# Fitting a nanobody to a helical site on a YARHG domain

An exposed hydrophobic patch surrounded by polar groups poses a chemical problem: a binder has to cover the patch without stranding charges or hydrogen-bonding groups away from water. The target here, a YARHG domain-containing protein from Acinetobacter, presented such a site on a mostly helical surface.

Target sequence, possibly one domain of the protein: MVLKSIAISSLVLAGFGSAYAADAQCDKLQQQKALIHAAHGYCFKDEDAKKKYGNSDCHTKKPKFSGPEAKRLAQIEEKEKELNCPKKDL

Starting nanobody (VHH): QVQLAETGGGLVQPGGARTLSCAASESDFRVLLMGWYRQAPGKPRELVAEILSDGFTLYGDSLKGRFTISRDNAANTVNLQMNNLAPEDTALYYCNAYIMRRGRIREYWGQGTQVTVSS

Predicted starting complex, target first:
Amino acid sequence: MVLKSIAISSLVLAGFGSAYAADAQCDKLQQQKALIHAAHGYCFKDEDAKKKYGNSDCHTKKPKFSGPEAKRLAQIEEKEKELNCPKKDL
Amino acid sequence: QVQLAETGGGLVQPGGARTLSCAASESDFRVLLMGWYRQAPGKPRELVAEILSDGFTLYGDSLKGRFTISRDNAANTVNLQMNNLAPEDTALYYCNAYIMRRGRIREYWGQGTQVTVSS
């Protein structure tokens, strides 16, 4: 007497709508960082960033941020880490 | 020079609600990012909320979902709806904006509006 074995694999759910939303959030977090840098005269490397932010009279690759701005940038970067955002240079 | 005008501050009872508004004073610019910061006596200034021109929002960690930011791009106005207010929300609230004008992006601050929550 032989019973057929049914193998049931545990399904791991991947690719939620939150992962889709996280990609959009990553793009917006990057935009916020870029705006803060642009306001401080940062010279973007990326050609698309140069076009988007109109920063033709930029003057530094090492802008100085105020205490509140540095904290804001750190909060954005922490959020990027939580969302596992792709590393993207400005 | 662009100026940011905050309104809506004042005295409110605990558990109450209040809406702050901030309007940019000129019309020959694009407001890219607007937001609110607050500073309680003896404490550092902290982010409350900010909103990009396309509606994406970021909130400060301490708000517990009680605050909602929105903006009217046509009016260059940002609003902060504050609900279930508590004494720890007592602070001077500052409007902040990143504005493109004549090909340059600059940061601007309002003078602040006081919100006081007392029993």

Numbering is sequential along each chain and follows no antibody scheme. The target's Leu35, Ile36, Ala38, Ala39 and Tyr53 supplied the nonpolar surface, alongside its polar Gln31 and Gln32 and its charged Lys28, Asp57, Glu69 and Arg72. The nanobody met them with all three binding loops, CDR1 to CDR3.

Each candidate was made by mutating the best design so far and was compared with it. All mutations were in the binder. Every structure and binding effect described here came from computation, not experiment.

## 1. L32Y

In CDR1, L32Y replaced a leucine that rested against target Leu35. Predicted affinity was essentially unchanged, and the mutation was not kept. The tyrosine held that contact and also reached target Tyr53, without evident benefit.

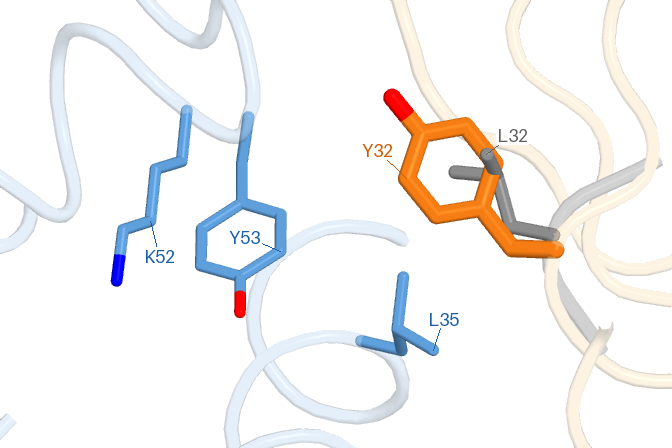
L32Y, with the old side chain gray, the new one orange, and target Leu35, Lys52 and Tyr53 blue. These views use one predicted model apiece and draw its polar contacts as dashes; the text follows the consensus of the predictions, so the two can differ.

## 2. R30I and L32Y

This candidate paired L32Y, beside target Leu35, with R30I, at a CDR1 position that had no stable target contact. It was level with the starting design by the score and was set aside. Ile30 found no partner, and Tyr32 touched only target Leu35. Binder Leu33 lost its contact with that leucine, while binder Ile105 gained it and left target Ala39.

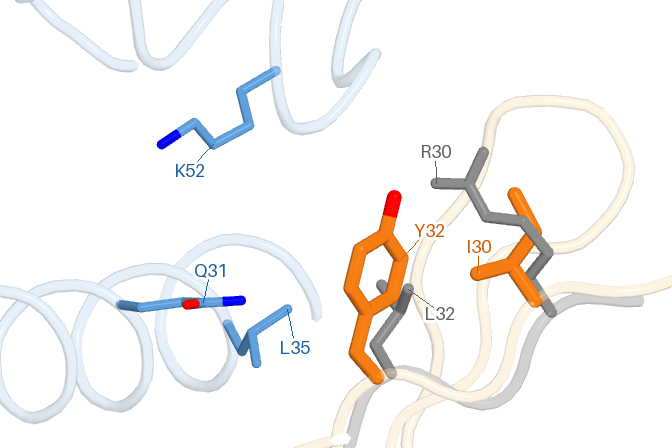
R30I and L32Y, shown with target Gln31, Leu35 and Lys52.

## 3. L32V and E50R

L32V shortened the side chain on target Leu35. E50R reversed the charge of a CDR2 glutamate that hydrogen-bonded to target Gln32 and formed a salt bridge with target Arg72. The predicted effect was neutral, so neither was retained.

Val32 still met target Leu35, but the nanobody sat differently, with Arg50 paired to target Glu69. Finding a new charge partner may have offset the loss of the old one.

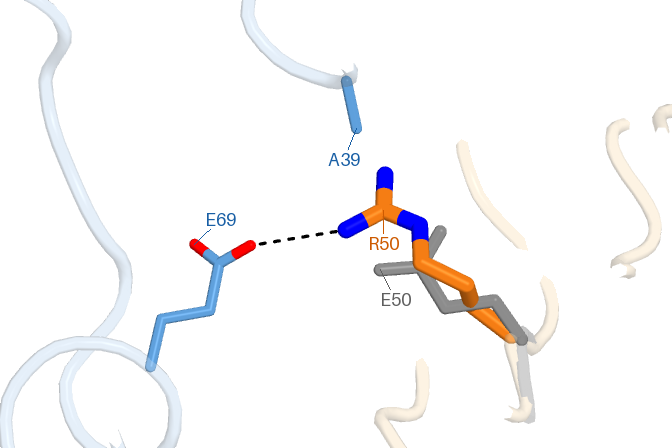
E50R with target Ala39 and Glu69, the old binder superimposed on the new pose.

## 4. L32Y and M100L

Here L32Y, next to target Leu35, came with M100L, which replaced a CDR3 methionine lying against target Tyr53. Predicted affinity held steady, and the starting design stayed. Tyr32 contacted target Leu35 and Tyr53 and hydrogen-bonded to the backbone of target Lys52, whereas Leu100 only grazed the target tyrosine. A gain and a loss may have cancelled.

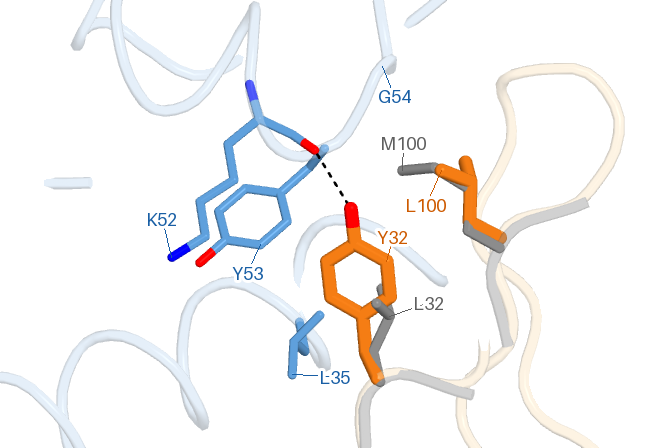
L32Y and M100L, with target Leu35, Lys52, Tyr53 and Gly54.

## 5. L33F and N96S

L33F enlarged a CDR1 leucine that touched target Leu35, and N96S shortened a CDR3 asparagine that only brushed target Arg72. The candidate was a poorer predicted binder.

Phe33 spread across target Gln32, Leu35 and Ile36, while Ser96 made no lasting contact. Binder Tyr98 gained a hydrogen bond to target Glu69 but left target Leu35, and binder Met100 left target Tyr53. The new ring may have crowded its neighbours, though the serine could also have contributed.

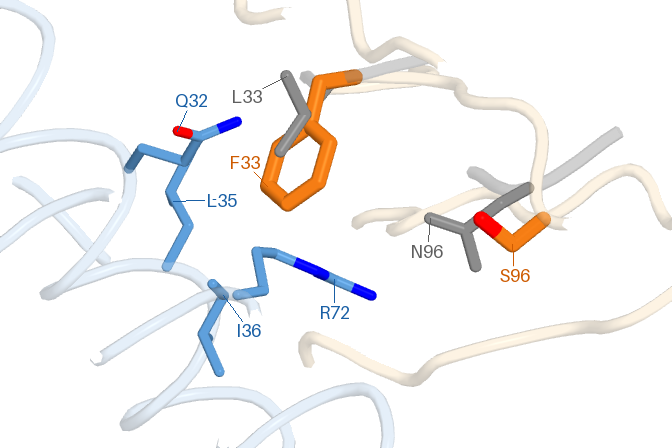
L33F and N96S, with target Gln32, Leu35, Ile36 and Arg72.

## 6. F56I and Y98M

F56I and Y98M exchanged two aromatic residues. Phe56 in CDR2 had covered target Gln25, Lys28 and Leu29. Tyr98 in CDR3 had lain against target Leu35, Ile36, Ala39 and Arg72, hydrogen-bonding to the last. Predicted affinity decreased.

Ile56 retained only target Lys28, and Met98 only target Leu35 and Ile36. The reduced coverage probably outweighed a new salt bridge between binder Glu107 and target Arg72.

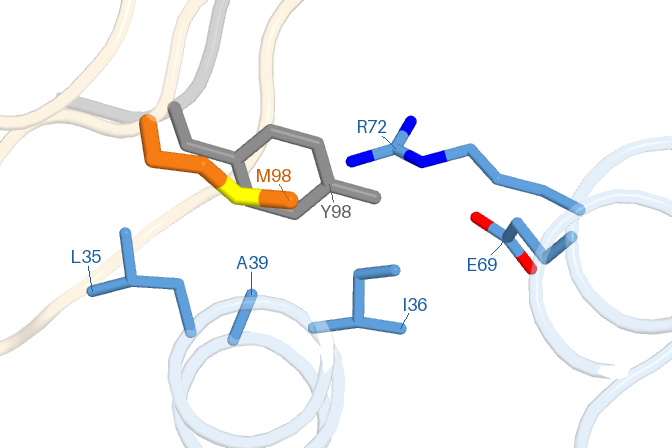
Y98M, with target Leu35, Ile36, Ala39, Glu69 and Arg72.

## 7. L52I and L58R

Within CDR2, L52I altered a leucine nestled against target Lys28, Gln31 and Gln32, and L58R altered one that skimmed target Gln32 and Ile76. The pair was inferior by the score. The nanobody could not be placed reliably, so contacts offered no explanation, although repulsion between Arg58 and target Arg72 was one possibility.

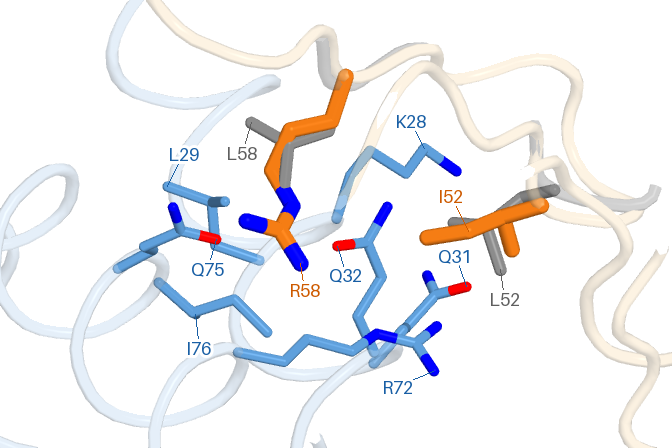
L52I and L58R superimposed on the earlier design's pose, with target Lys28, Gln31, Gln32, Arg72 and Ile76.

## 8. R104I

R104I replaced a CDR3 arginine that formed a salt bridge with target Asp57. The result was an equivalent predicted binder and was not adopted. Isoleucine still touched the aspartate, suggesting that the charge pair added little, as is common for salt bridges exposed to water.

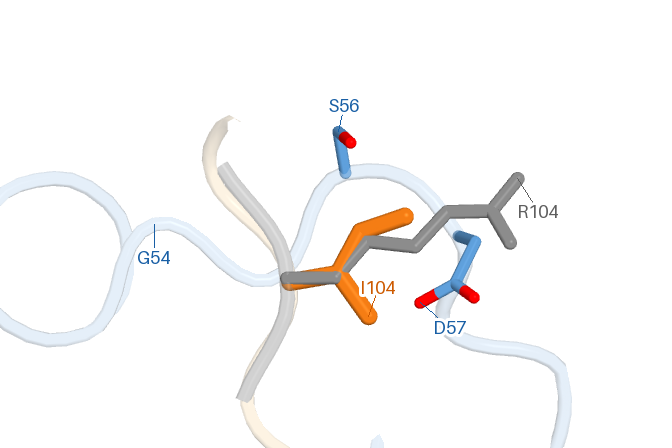
R104I, with target Gly54, Ser56 and Asp57.

## 9. F56W

F56W enlarged the ring lying over target Gln25, Lys28 and Leu29. The predicted effect was negligible, and phenylalanine stayed. Tryptophan traded target Gln25 for Gln32, while binder Asp54 stopped packing against target Lys28. The position appeared to accept either aromatic residue.

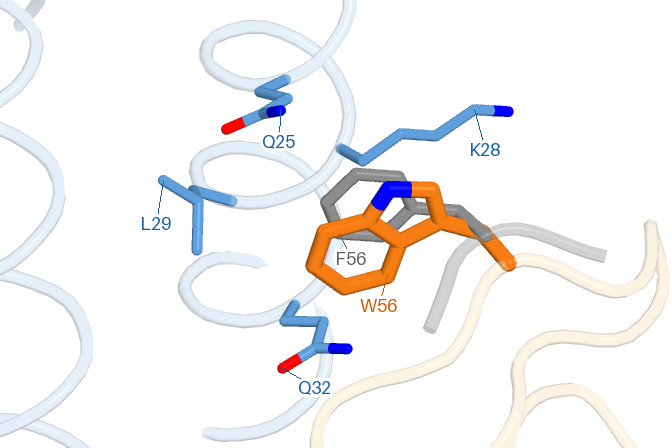
F56W, with target Gln25, Lys28, Leu29 and Gln32.

## 10. L33T and L52Y

L33T put a small polar residue where leucine had met target Leu35, and L52Y put a ring where leucine had met target Lys28, Gln31 and Gln32. Together they had a negative predicted effect. No dependable binding arrangement emerged. Less hydrophobic cover for target Leu35 was a plausible cause, but this candidate could not separate the two mutations.

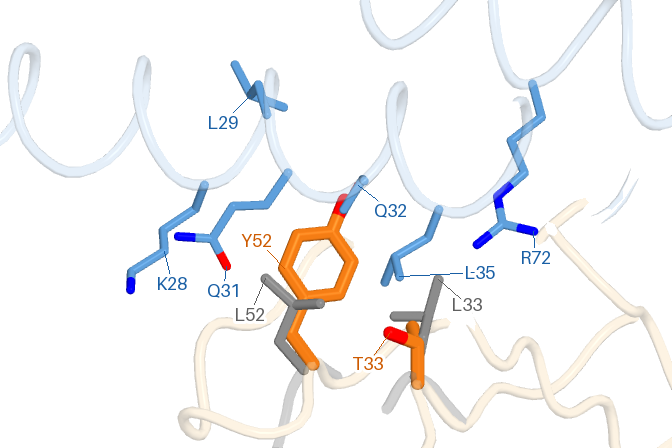
L33T and L52Y overlaid on the earlier design's pose, with target Lys28, Gln31, Gln32 and Leu35.

## 11. F56L and Y98E

F56L replaced the ring on target Gln25, Lys28 and Leu29, while Y98E replaced the one on target Leu35, Ile36, Ala39 and Arg72. Predicted affinity decreased sharply, and the modelled placement was uncertain. Burying a carboxylate against nonpolar residues is costly, which made Glu98 a likely contributor, although the loss of Phe56 may also have mattered.

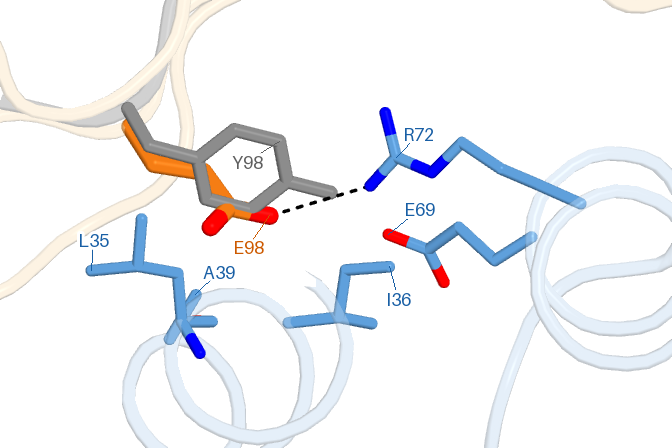
Y98E, with target Leu35, Ile36, Ala39, Glu69 and Arg72.

## 12. E50Q and L52V

E50Q neutralized the partner of target Gln32 and Arg72, and L52V shortened the leucine against target Lys28, Gln31 and Gln32. By the score, this candidate was inferior.

Gln50 hydrogen-bonded to target Arg72 without a salt bridge, and Val52 scarcely reached the two target glutamines. Either loss might account for the outcome, despite new contacts from binder Leu33 to target Gln32 and from binder Glu107 to target Glu69.

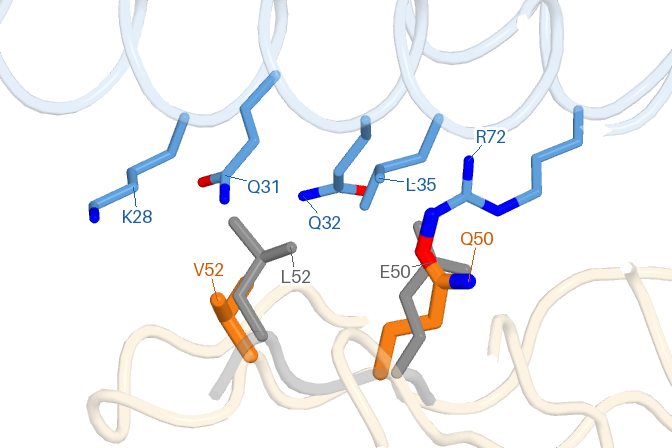
E50Q and L52V, with target Lys28, Gln31, Gln32 and Arg72.

## 13. L33W and D54Y

L33W replaced the leucine on target Leu35, and D54Y replaced a CDR2 aspartate that formed a salt bridge with target Lys28. This was a far poorer predicted binder. Its orientation was too uncertain to assign contacts. Crowding at position 33 would fit the earlier phenylalanine result, but removal of the acid was another possible cause.

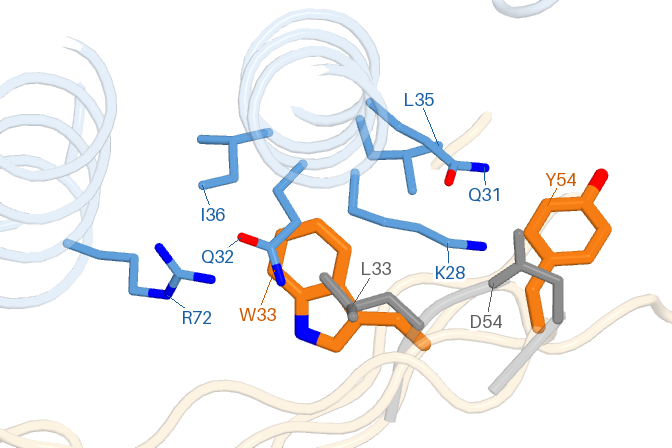
L33W and D54Y, with target Lys28, Gln32, Leu35 and Ile36.

## 14. D54E

D54E lengthened the acid paired with target Lys28 by one methylene group. Predicted affinity hardly moved, so aspartate remained. Glutamate preserved both the packing and the salt bridge, presumably because the flexible lysine could accommodate either length.

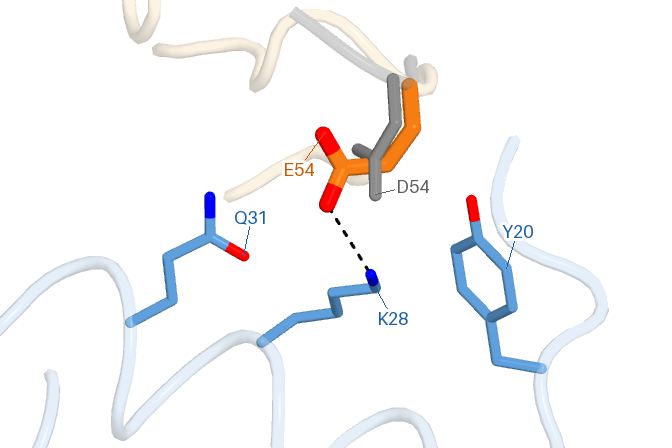
D54E, with target Tyr20, Lys28 and Gln31.

## 15. R106D

In CDR3, R106D reversed the charge of a residue in glancing contact with target Ala39. The candidate was comparable by the score and was not pursued. Asp106 was equally peripheral, which probably explained the tolerance, although binder Arg104 no longer packed against target Asp57.

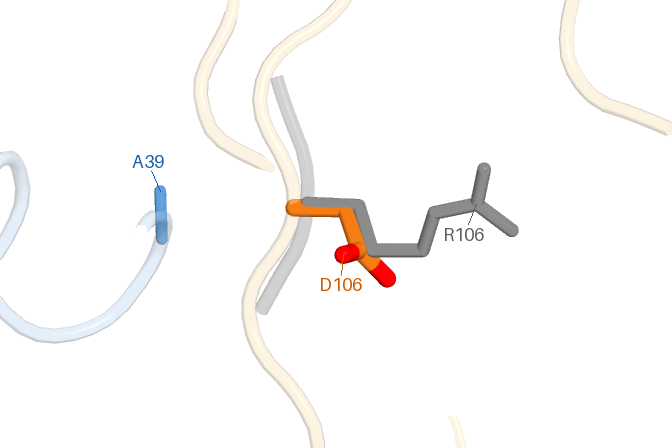
R106D, with target Ala39.

## 16. L52Y and L58I

L52Y replaced the leucine against target Lys28, Gln31 and Gln32, while L58I reshaped the one that brushed target Gln32 and Ile76. Predicted affinity increased greatly, and this became the best design so far, with both mutations carried forward.

Tyr52 lay against target Lys28 and Gln31 and hydrogen-bonded to the lysine's backbone. Ile58 only skimmed target Gln25, Lys28 and Leu29. Binder Leu33, Phe56 and Ile105 gained contacts with target Gln32, Ala24 and Leu35, respectively. Packing was lost between binder Asp54 and target Lys28, and between binder Ile105 and target Ala39.

The tyrosine's combination of ring and hydroxyl may have seated the nanobody more snugly. Yet L52Y had been inferior alongside L33T, so any benefit seemed to depend on keeping Leu33, adding Ile58, or both.

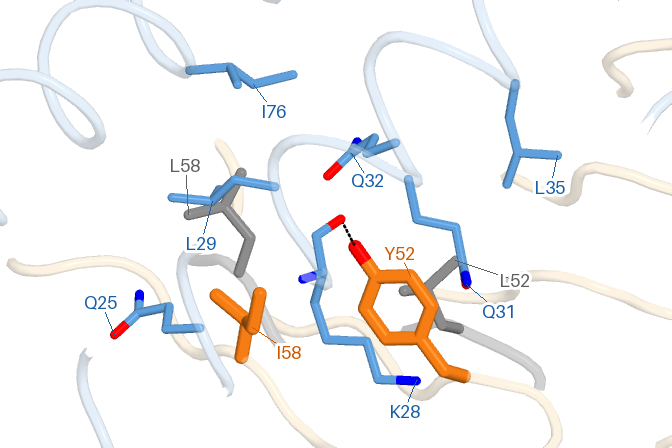
L52Y and L58I, with target Gln25, Lys28, Leu29, Gln31, Gln32 and Ile76.

## 17. L33Q and Y52Q

L33Q replaced the leucine now touching target Gln32 and Leu35, and Y52Q replaced the tyrosine on target Lys28 and Gln31. The predicted effect was strongly negative.

Gln52 kept the hydrogen bond to the target Lys28 backbone but lost the ring's packing, and Gln33 touched only target Leu35. Binder Phe56 left target Ala24, while binder Leu47 reached target Arg72. The hydrogen bond was apparently insufficient without the nonpolar bulk at one or both positions.

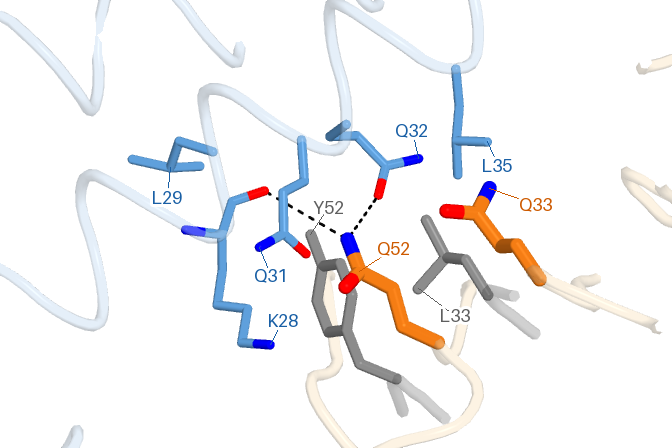
L33Q and Y52Q, with target Lys28, Gln31, Gln32 and Leu35.

## 18. Y52N and M100R

Y52N exchanged the ring on target Lys28 and Gln31 for a short amide, and M100R put a charge where methionine had met target Tyr53. The candidate was far inferior by the score.

Binder Asn52 hydrogen-bonded to target Gln31, and binder Arg100 to the target Lys52 backbone. Binder Ile105 gained a backbone hydrogen bond with target Asn55, while binder Arg104 lost its packing against target Asp57. The new bonds probably did little more than replace bonds to water, leaving the lost packing uncompensated.

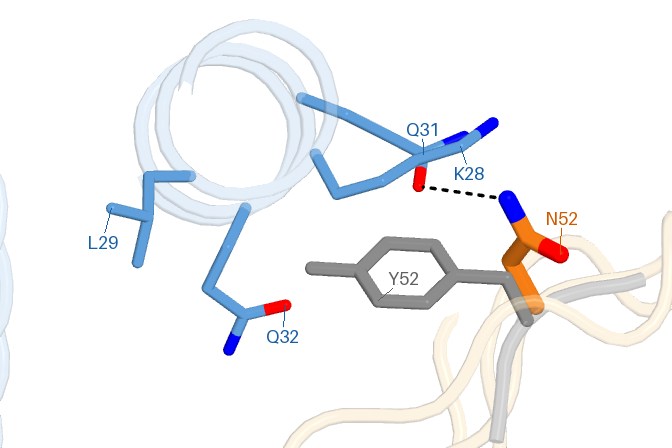
Y52N, with target Lys28, Leu29, Gln31 and Gln32.

## 19. L32Y

L32Y again replaced the leucine on target Leu35, now in the design carrying Tyr52 and Ile58. It gave a better predicted binder and was kept.

Tyr32 contacted target Leu35 and Tyr53 and hydrogen-bonded to the target Lys52 backbone. That bond had been absent in candidates 1 and 2, and in candidate 4 it had come with diminished contact at position 100. The altered CDR2 may have positioned Tyr32 to form it while Met100 stayed in place.

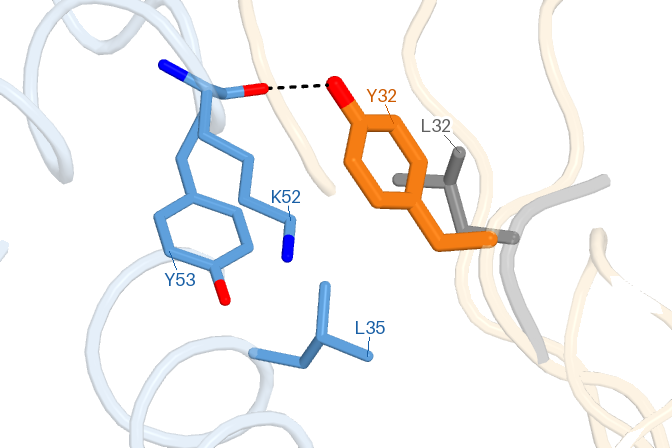
L32Y, with target Leu35, Lys52 and Tyr53.

## What this target wants from a binder

The best design overall was candidate 19, combining L32Y, L52Y and L58I. It was a far better predicted binder than the start, with a confidently modelled interface.

Final sequence: QVQLAETGGGLVQPGGARTLSCAASESDFRVYLMGWYRQAPGKPRELVAEIYSDGFTIYGDSLKGRFTISRDNAANTVNLQMNNLAPEDTALYYCNAYIMRRGRIREYWGQGTQVTVSS

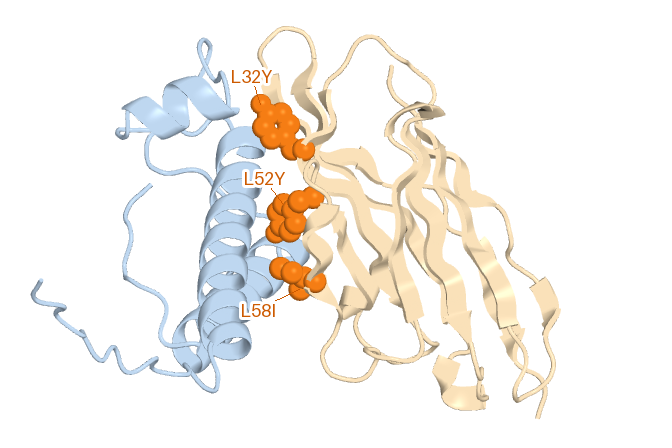
The whole final complex, with the target pale blue, the binder pale orange and the side chains that differ from the start as orange spheres.

The predictions favor nonpolar cover around target Leu35 and Tyr53, supplied by binder Tyr32, Leu33, Tyr98, Met100 and Ile105. They favor a medium aliphatic side chain at binder position 33, aromatic rings at 56 and 98, and tyrosines at 32 and 52 that both pack and hydrogen-bond to the target backbone. Ile58 belongs with Tyr52, since their contributions were never separated.

Around this core, the predictions favor keeping acids at binder positions 50 and 54, facing target Arg72 and Lys28, with either acid accepted at 54. In the final model, the binder's framework also contributed a hydrogen bond from Tyr37 to target Arg72 and a salt bridge from Asp61 to target Lys79. The charges at binder positions 104 and 106 appeared dispensable.

The predictions disfavor bulky or polar residues at binder position 33, smaller side chains at 52, and removal of the rings at 56 and 98, especially with an acid at 98. These warnings all rest on paired mutations. The predictions also favor retesting a neutral mutation once the interface has changed, because L32Y helped only after CDR2 had been altered.